Target, a DNA-directed RNA polymerase subunit from asterids (possibly a single domain): MLQKSITICLLGDFSSKKATKYLVLFSCVTFKPLRGEILDGVVHKILKHGVLLRSGPIENIYLSNQKMSDYKYVPGENPIFMNDKLSKIEKDVVVRFSVIGTKYIKVEREFQAVVSLEGDFLGPVS

Starting nanobody: QVQLVESGGGLVQAGGSLRLSCAASGSLDGIDNIGWYRQAPGKERELVAAIDIPGGLTYYADSVKGRFTISRDNAKNTVYLQMNSLKPEDTAVYYCAARLKGSSALYWGQGTQVTVSS

This is the structural model for those sequences.
Amino acid sequence: MLQKSITICLLGDFSSKKATKYLVLFSCVTFKPLRGEILDGVVHKILKHGVLLRSGPIENIYLSNQKMSDYKYVPGENPIFMNDKLSKIEKDVVVRFSVIGTKYIKVEREFQAVVSLEGDFLGPVS
Amino acid sequence: QVQLVESGGGLVQAGGSLRLSCAASGSLDGIDNIGWYRQAPGKERELVAAIDIPGGLTYYADSVKGRFTISRDNAKNTVYLQMNSLKPEDTAVYYCAARLKGSSALYWGQGTQVTVSS
């Protein structure tokens, strides 16, 4: 999922020995997750209340335990989530999910996505 | 393709103990998870306890926490369910099931009856 955007920045602050300002316009392609989109992401952290994932350029994807269908937290040194079919969500596993919300974090200049496993064919893909 | 054989079921008084065994036909190395399930008459089969074979993590249903312990013996390719402080509501057919690495399918044993009399 790609979006075209325009970014404006100022040059000259530290690249010039005098206080010269330049207005620079450019067009770029950005990656923005869309609500309802199905993506694959890699688990990078397991928390008691949910899982953090990455998918391409999106590094802040949150899957709440309330959106994991029947997966339940299993504590330990290397915790996992597991369901009644003995399927696991653990670090470095690829998970297919749906995007249910997004938020742009202005300070970090990045999107956060909130995702769900509720729906057909969602969950660990291998 | 793995064969699982349960044993250790039987009749026990409330408050008593039993140990169930689930012997696998081959090495546990190809198995991702093993779980114990139970099915009481007129009820759906439910997961009671599970062990993550590579990591050794254990899971227990709330109804058995503190009373049941799942463990394994890699040399014997066997997973155990130690059941203590048994109650009449624990009466069920107990099944072990395995999920193989890289598979979405469960392989089931034939089950072993556990009956807890009051």
């Amino acid at each position: 999922m790609l979006q075209k955007s325009i970014t404006i920045c100022l040059l000259g602050d530290f690249s010039s020995k005098k206080a010269t300002k330049y207005l620079v316009l450019f067009s770029c392609v950005t990656f923005k997750p869309l609500r309802g989109e199905i993506l694959d992401g890699v688990v990078h952290k397991i928390l008691k209340h949910g899982v953090l994932l990455r998918s391409g350029p999106i590094e802040n994807i949150y899957l709440s335990n309330q959106k994991m269908s029947d997966y339940k937290y299993v504590p330990g040194e290397n915790p996992i989530f597991m369901n009644d079919k003995l399927s696991k969500i653990e670090k470095d596993v690829v998970v297919r999910f749906s995007v249910i919300g997004t938020k742009y974090i202005k300070v970090e200049r990045e999107f956060q996505a909130v995702v769900s496993l509720e729906g057909d064919f969602l969950g660990p893909v291998s | 393709q793995v064969q699982l054989v349960e044993s250790g079921g039987g009749l026990v008084q409330a408050g008593g103990s039993l140990r169930l065994s689930c012997a696998a036909s081959g090495s546990l190395d190809g198995i991702d998870n093993i779980g114990w399930y139970r099915q009481a008459p007129g009820k759906e089969r439910e997961l009671v306890a599970a062990i993550d074979i590579p990591g050794g993590l254990t899971y227990y249903a709330d109804s058995v926490k503190g009373r049941f312990t799942i463990s394994r013996d890699n040399a014997k390719n066997t997973v155990y369910l130690q059941m203590n402080s048994l109650k009449p509501e624990d009466t069920a057919v107990y099944y072990c099931a395995a999920r193989l690495k890289g598979s979405s399918a469960l392989y089931w044993g034939q089950g072993t009856q556990v009956t807890v009399s009051s």

The site comprises target strand residues K72, V74, I80, M82, L86, S87 and K88, with nearby loops that include D84 and K85. The binder meets it with all three CDRs and framework residues Y37 and L47. Numbering is sequential along each chain, not by an antibody scheme. All structures and effects are computed, and none is confirmed by experiment. Each mutant is built on and compared with the reference, the best design so far.

S104H is predicted to make no difference to affinity. Neither serine nor histidine at this CDR3 position keeps a steady contact with the target, so the larger ring has no evident partner.

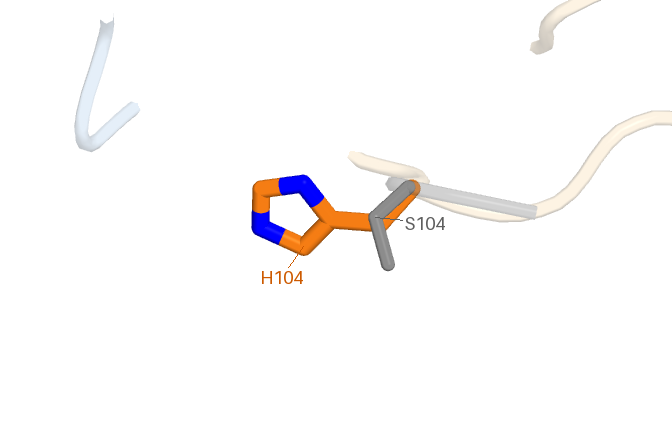
S104H, with no target residue close enough to draw; in all close-ups the old side chain is gray, the new one orange and target residues blue. Here and below, any dashes link polar atoms that lie close in one sampled model; the text counts only contacts that most of the models share.

The T58A mutant is modelled as equivalent in binding to the reference. Both threonine and alanine at this CDR2 position only graze target V74, which suggests that the hydroxyl and methyl groups removed contribute little.

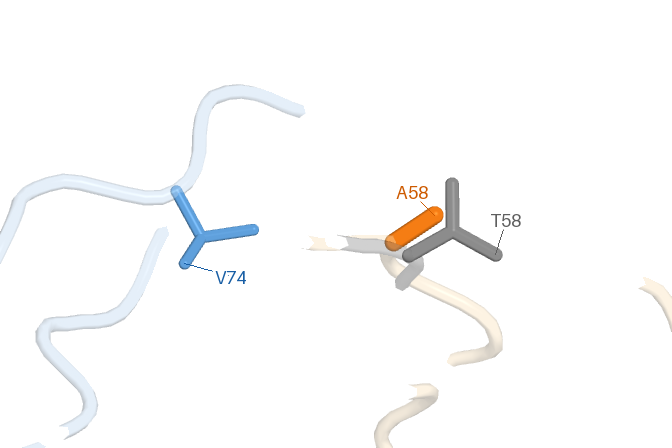
T58A beside target V74.

L57W+Y59D is likely a setback. In CDR2, L57 lies against target V74, P79 and I80, whereas tryptophan rests on N78. Y59 covers target K72, V74 and M82, of which aspartate keeps only V74. Both substitutions give up nonpolar contact, and their effects cannot be separated.

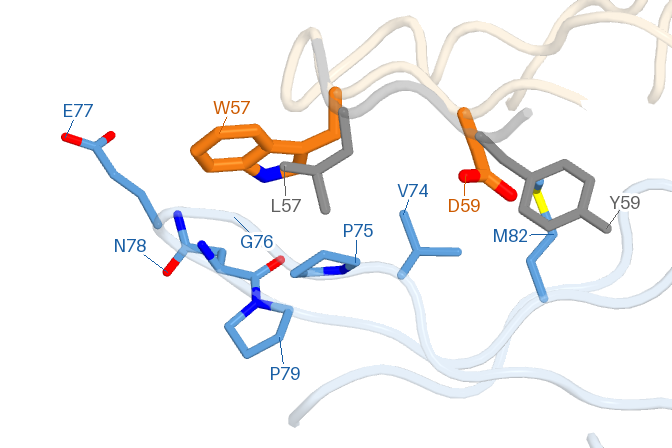
L57W+Y59D with target V74, N78, P79 and M82.

The computed affinity of P54S matches that of the reference. Proline and serine at this CDR2 position both just brush target K88. Binder N33, D52 and Y59 lose contact with target K88, I80 and K72, respectively, at no apparent cost.

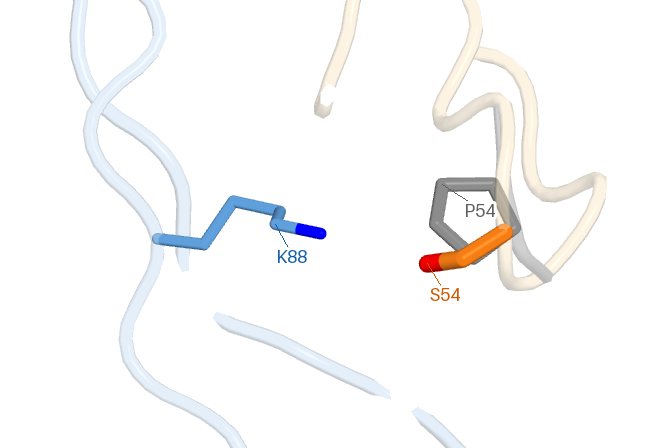
P54S beside target K88.

L57I weakens predicted affinity for the target. Leucine's packing against target V74, P79 and I80 gives way to glancing contacts with V74, P75, N78 and I80. The two side chains are isomers, so the difference probably lies in shape: isoleucine branches nearer the backbone and may reach the patch less well.

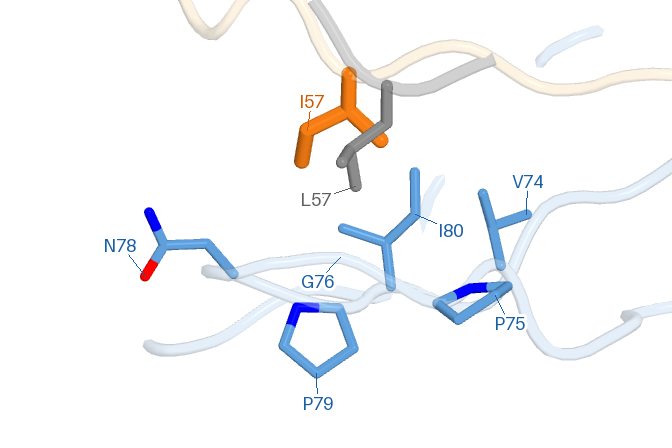
L57I with target V74, P75, N78, P79 and I80.

Y59D+L106R brings a steep predicted decline from the reference. The mutant cannot be placed reliably on the target, so its contacts are unknown. It puts charges where Y59 covers target K72, V74 and M82 and where CDR3 L106 meets target K85 and L86. Arginine near K85 could be repelled, but neither substitution is tested alone.

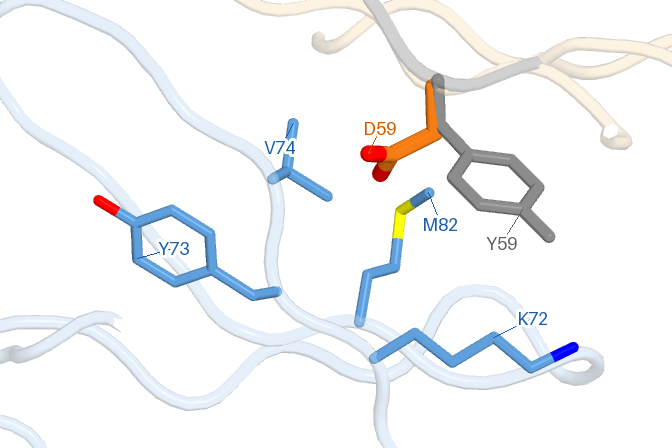
Y59D of the double mutant, laid onto the reference pose, with target K72, V74 and M82.

The L57Y mutant is expected to bind more weakly than the reference. Tyrosine leaves target V74, P79 and I80 for G76, E77 and N78, hydrogen-bonding to both the backbone and side chain of N78. These exposed polar bonds, which compete with water, apparently do not repay the lost hydrophobic contact.

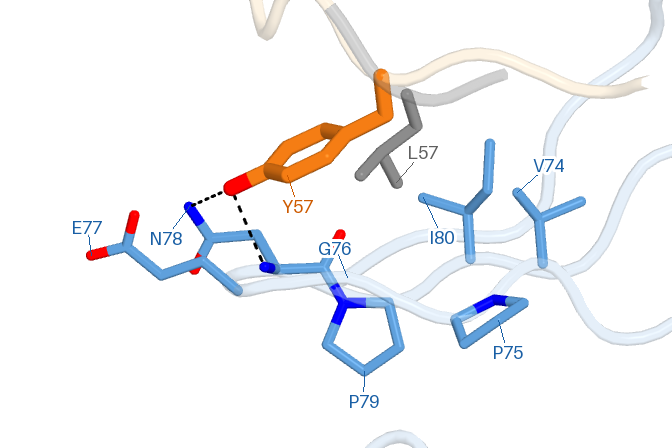
L57Y with target V74, G76, E77, N78, P79 and I80.

D52V+T58A is likely an improvement, and it becomes the reference. In CDR2, D52 touches target I80 and forms a salt bridge with K88. Valine instead lies against K88, while A58 still only skims target V74. Because T58A alone is neutral, D52V is the probable source of the gain, which comes despite a few lost contacts nearby. Valine may suit the hydrocarbon stem of the lysine and spare the cost of stripping water from a carboxylate.

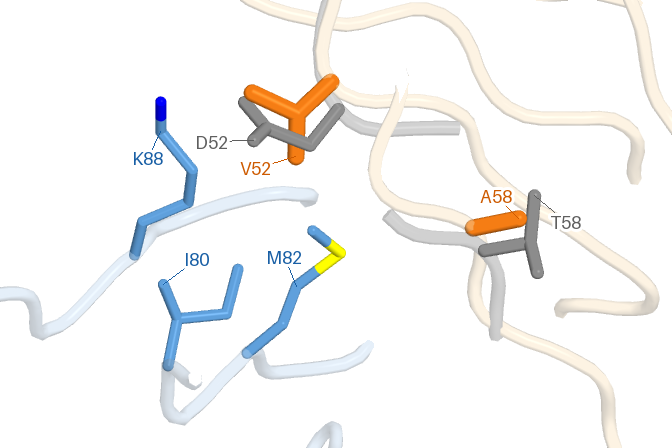
D52V+T58A with target I80, M82 and K88.

The predicted affinity of G30R is level with that of the reference. Neither residue at this CDR1 position engages the target steadily. Binder A50 and Y59 pick up contact with target M82, without detectable benefit.

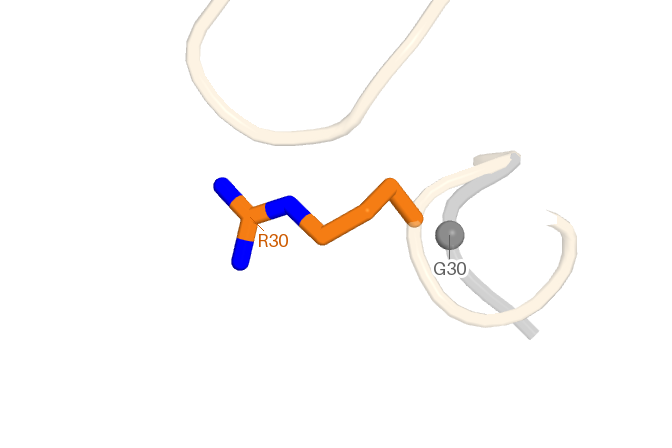
G30R, with no target residue close enough to draw.

Y59L lowers computed affinity. In the current reference, tyrosine rests only on target V74. Leucine keeps that contact and adds M82, which binder N33 also reaches. The contacts do not explain the decline.

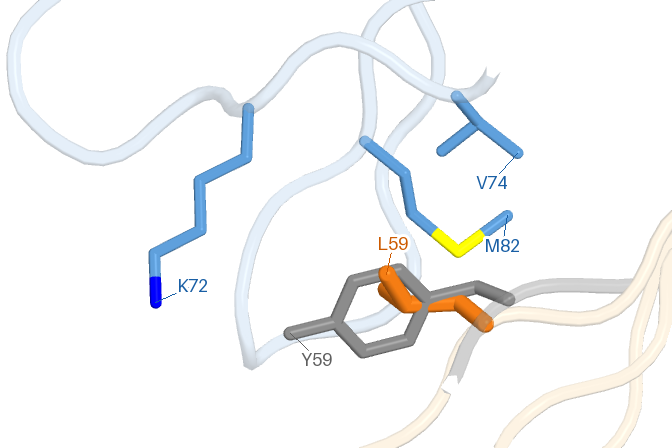
Y59L with target K72, V74 and M82.

N33V yields a predicted gain over the reference and is carried forward. In CDR1, asparagine touches target L86 and hydrogen-bonds to its backbone. Valine forfeits the bond but sits against both L86 and K88. A compact nonpolar group seems to suit the leucine and the lysine stem better than an amide does.

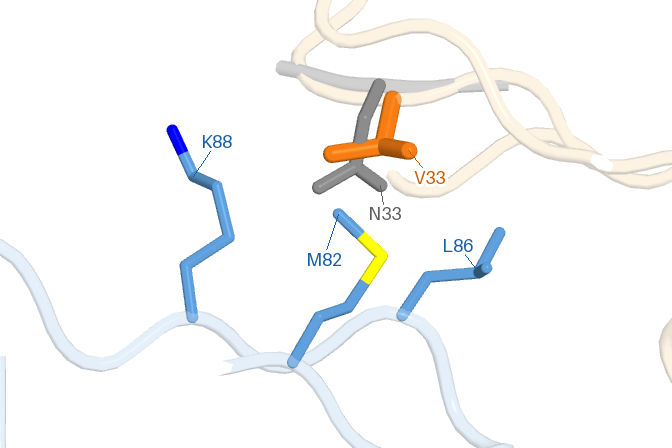
N33V with target M82, L86 and K88.

The A97I mutant is modelled as a weaker binder than the reference. At the base of CDR3, alanine scarcely reaches target L86, whereas isoleucine presses against it. Binder Y37 meanwhile trades its packing on L86 for target D84, so the added bulk may crowd out an existing contact.

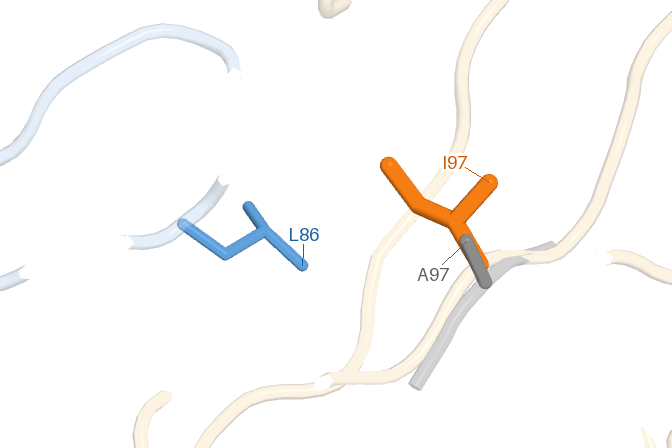
A97I beside target L86.

R99D is likely a severe setback. In CDR3, arginine hydrogen-bonds to the backbone of target K85 and lies along L86 and S87. The mutant docks differently, with aspartate forming a salt bridge to target K45 and touching target L47. A short, acidic side chain presumably cannot replace arginine as a long-reaching hydrogen-bond donor.

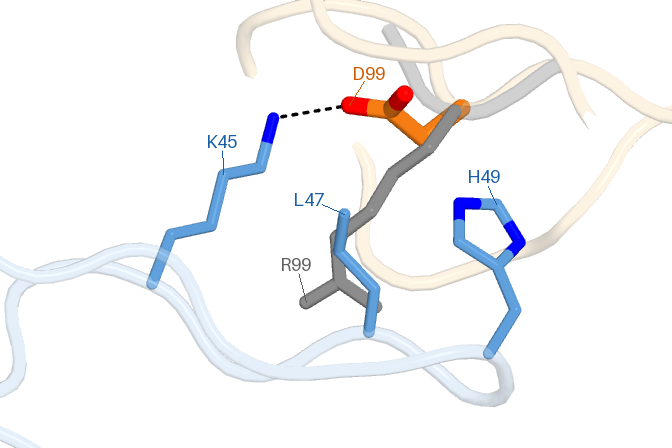
R99D, with the old binder laid onto the new pose, beside target K45, L47 and H49.

The computed affinity of Y59S is about equal to that of the reference, which stays unchanged. Serine, like tyrosine, contacts target V74. The aromatic ring thus appears dispensable in this background, even though leucine is a poorer replacement.

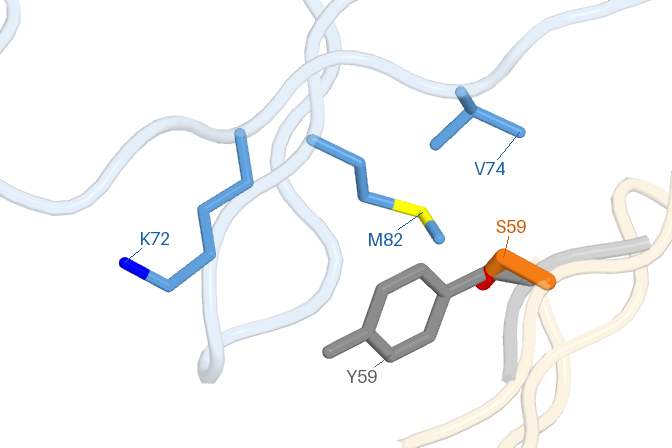
Y59S with target K72, V74 and M82.

R99F sharply weakens predicted affinity, and no credible docking emerges. Phenylalanine offers bulk that might cover target L86 and S87, but its ring cannot hydrogen-bond to the K85 backbone. Together with R99D, this suggests that the position needs arginine's combination of reach and donor groups.

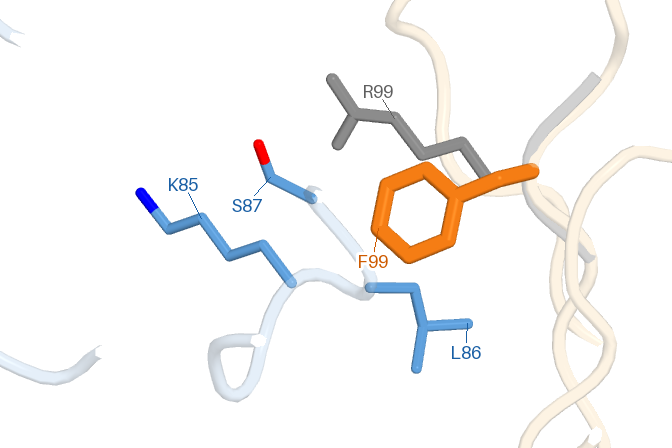
R99F, laid onto the reference pose, with target K85, L86 and S87.

A50E+Y59W shows a large predicted drop from the reference, and its binding mode is unresolved. In the reference, CDR2 residues A50 and Y59 contact target M82 and V74, respectively. Glutamate could bury a charge against the methionine, and tryptophan could be too large, but neither can be singled out.

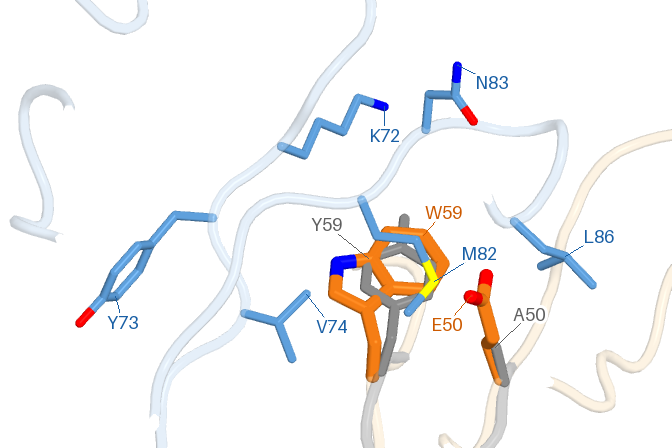
A50E+Y59W, laid onto the reference pose, with target K72, V74, M82 and L86.

The best design carries N33V+D52V+T58A. It is predicted to bind far better than the starting nanobody, with a confidently modelled interface.

Final sequence: QVQLVESGGGLVQAGGSLRLSCAASGSLDGIDVIGWYRQAPGKERELVAAIVIPGGLAYYADSVKGRFTISRDNAKNTVYLQMNSLKPEDTAVYYCAARLKGSSALYWGQGTQVTVSS

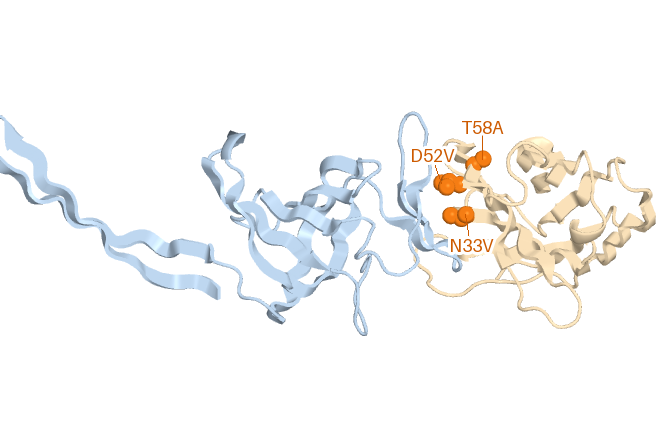
The final complex, with the target pale blue, the binder pale orange and side chains that differ from the start as orange spheres.

The predictions favor a binder that surrounds target L86 and the stem of K88 with well-fitted nonpolar groups. Valine suits binder positions 33 and 52, even at the price of a hydrogen bond and a salt bridge. They also favor arginine at 99, bonded to the target K85 backbone, and leucine at 57, against target V74 and I80. The modelled interface further retains the salt bridge from binder D32 to target K88, the bond from binder Y37 to the target D84 backbone, and binder L47 and L106 on target L86, though none of these is tested singly.

Binder position 59 accepts tyrosine or serine, and positions 30, 54, 58 and 104 tolerate the substitutions tried. The predictions disfavor aspartate or phenylalanine at 99, isoleucine or tyrosine at 57, leucine at 59 and isoleucine in place of the small A97. Charges at 50, 59 or 106 and tryptophan at 57 or 59 are also suspect, on the evidence of double mutants only.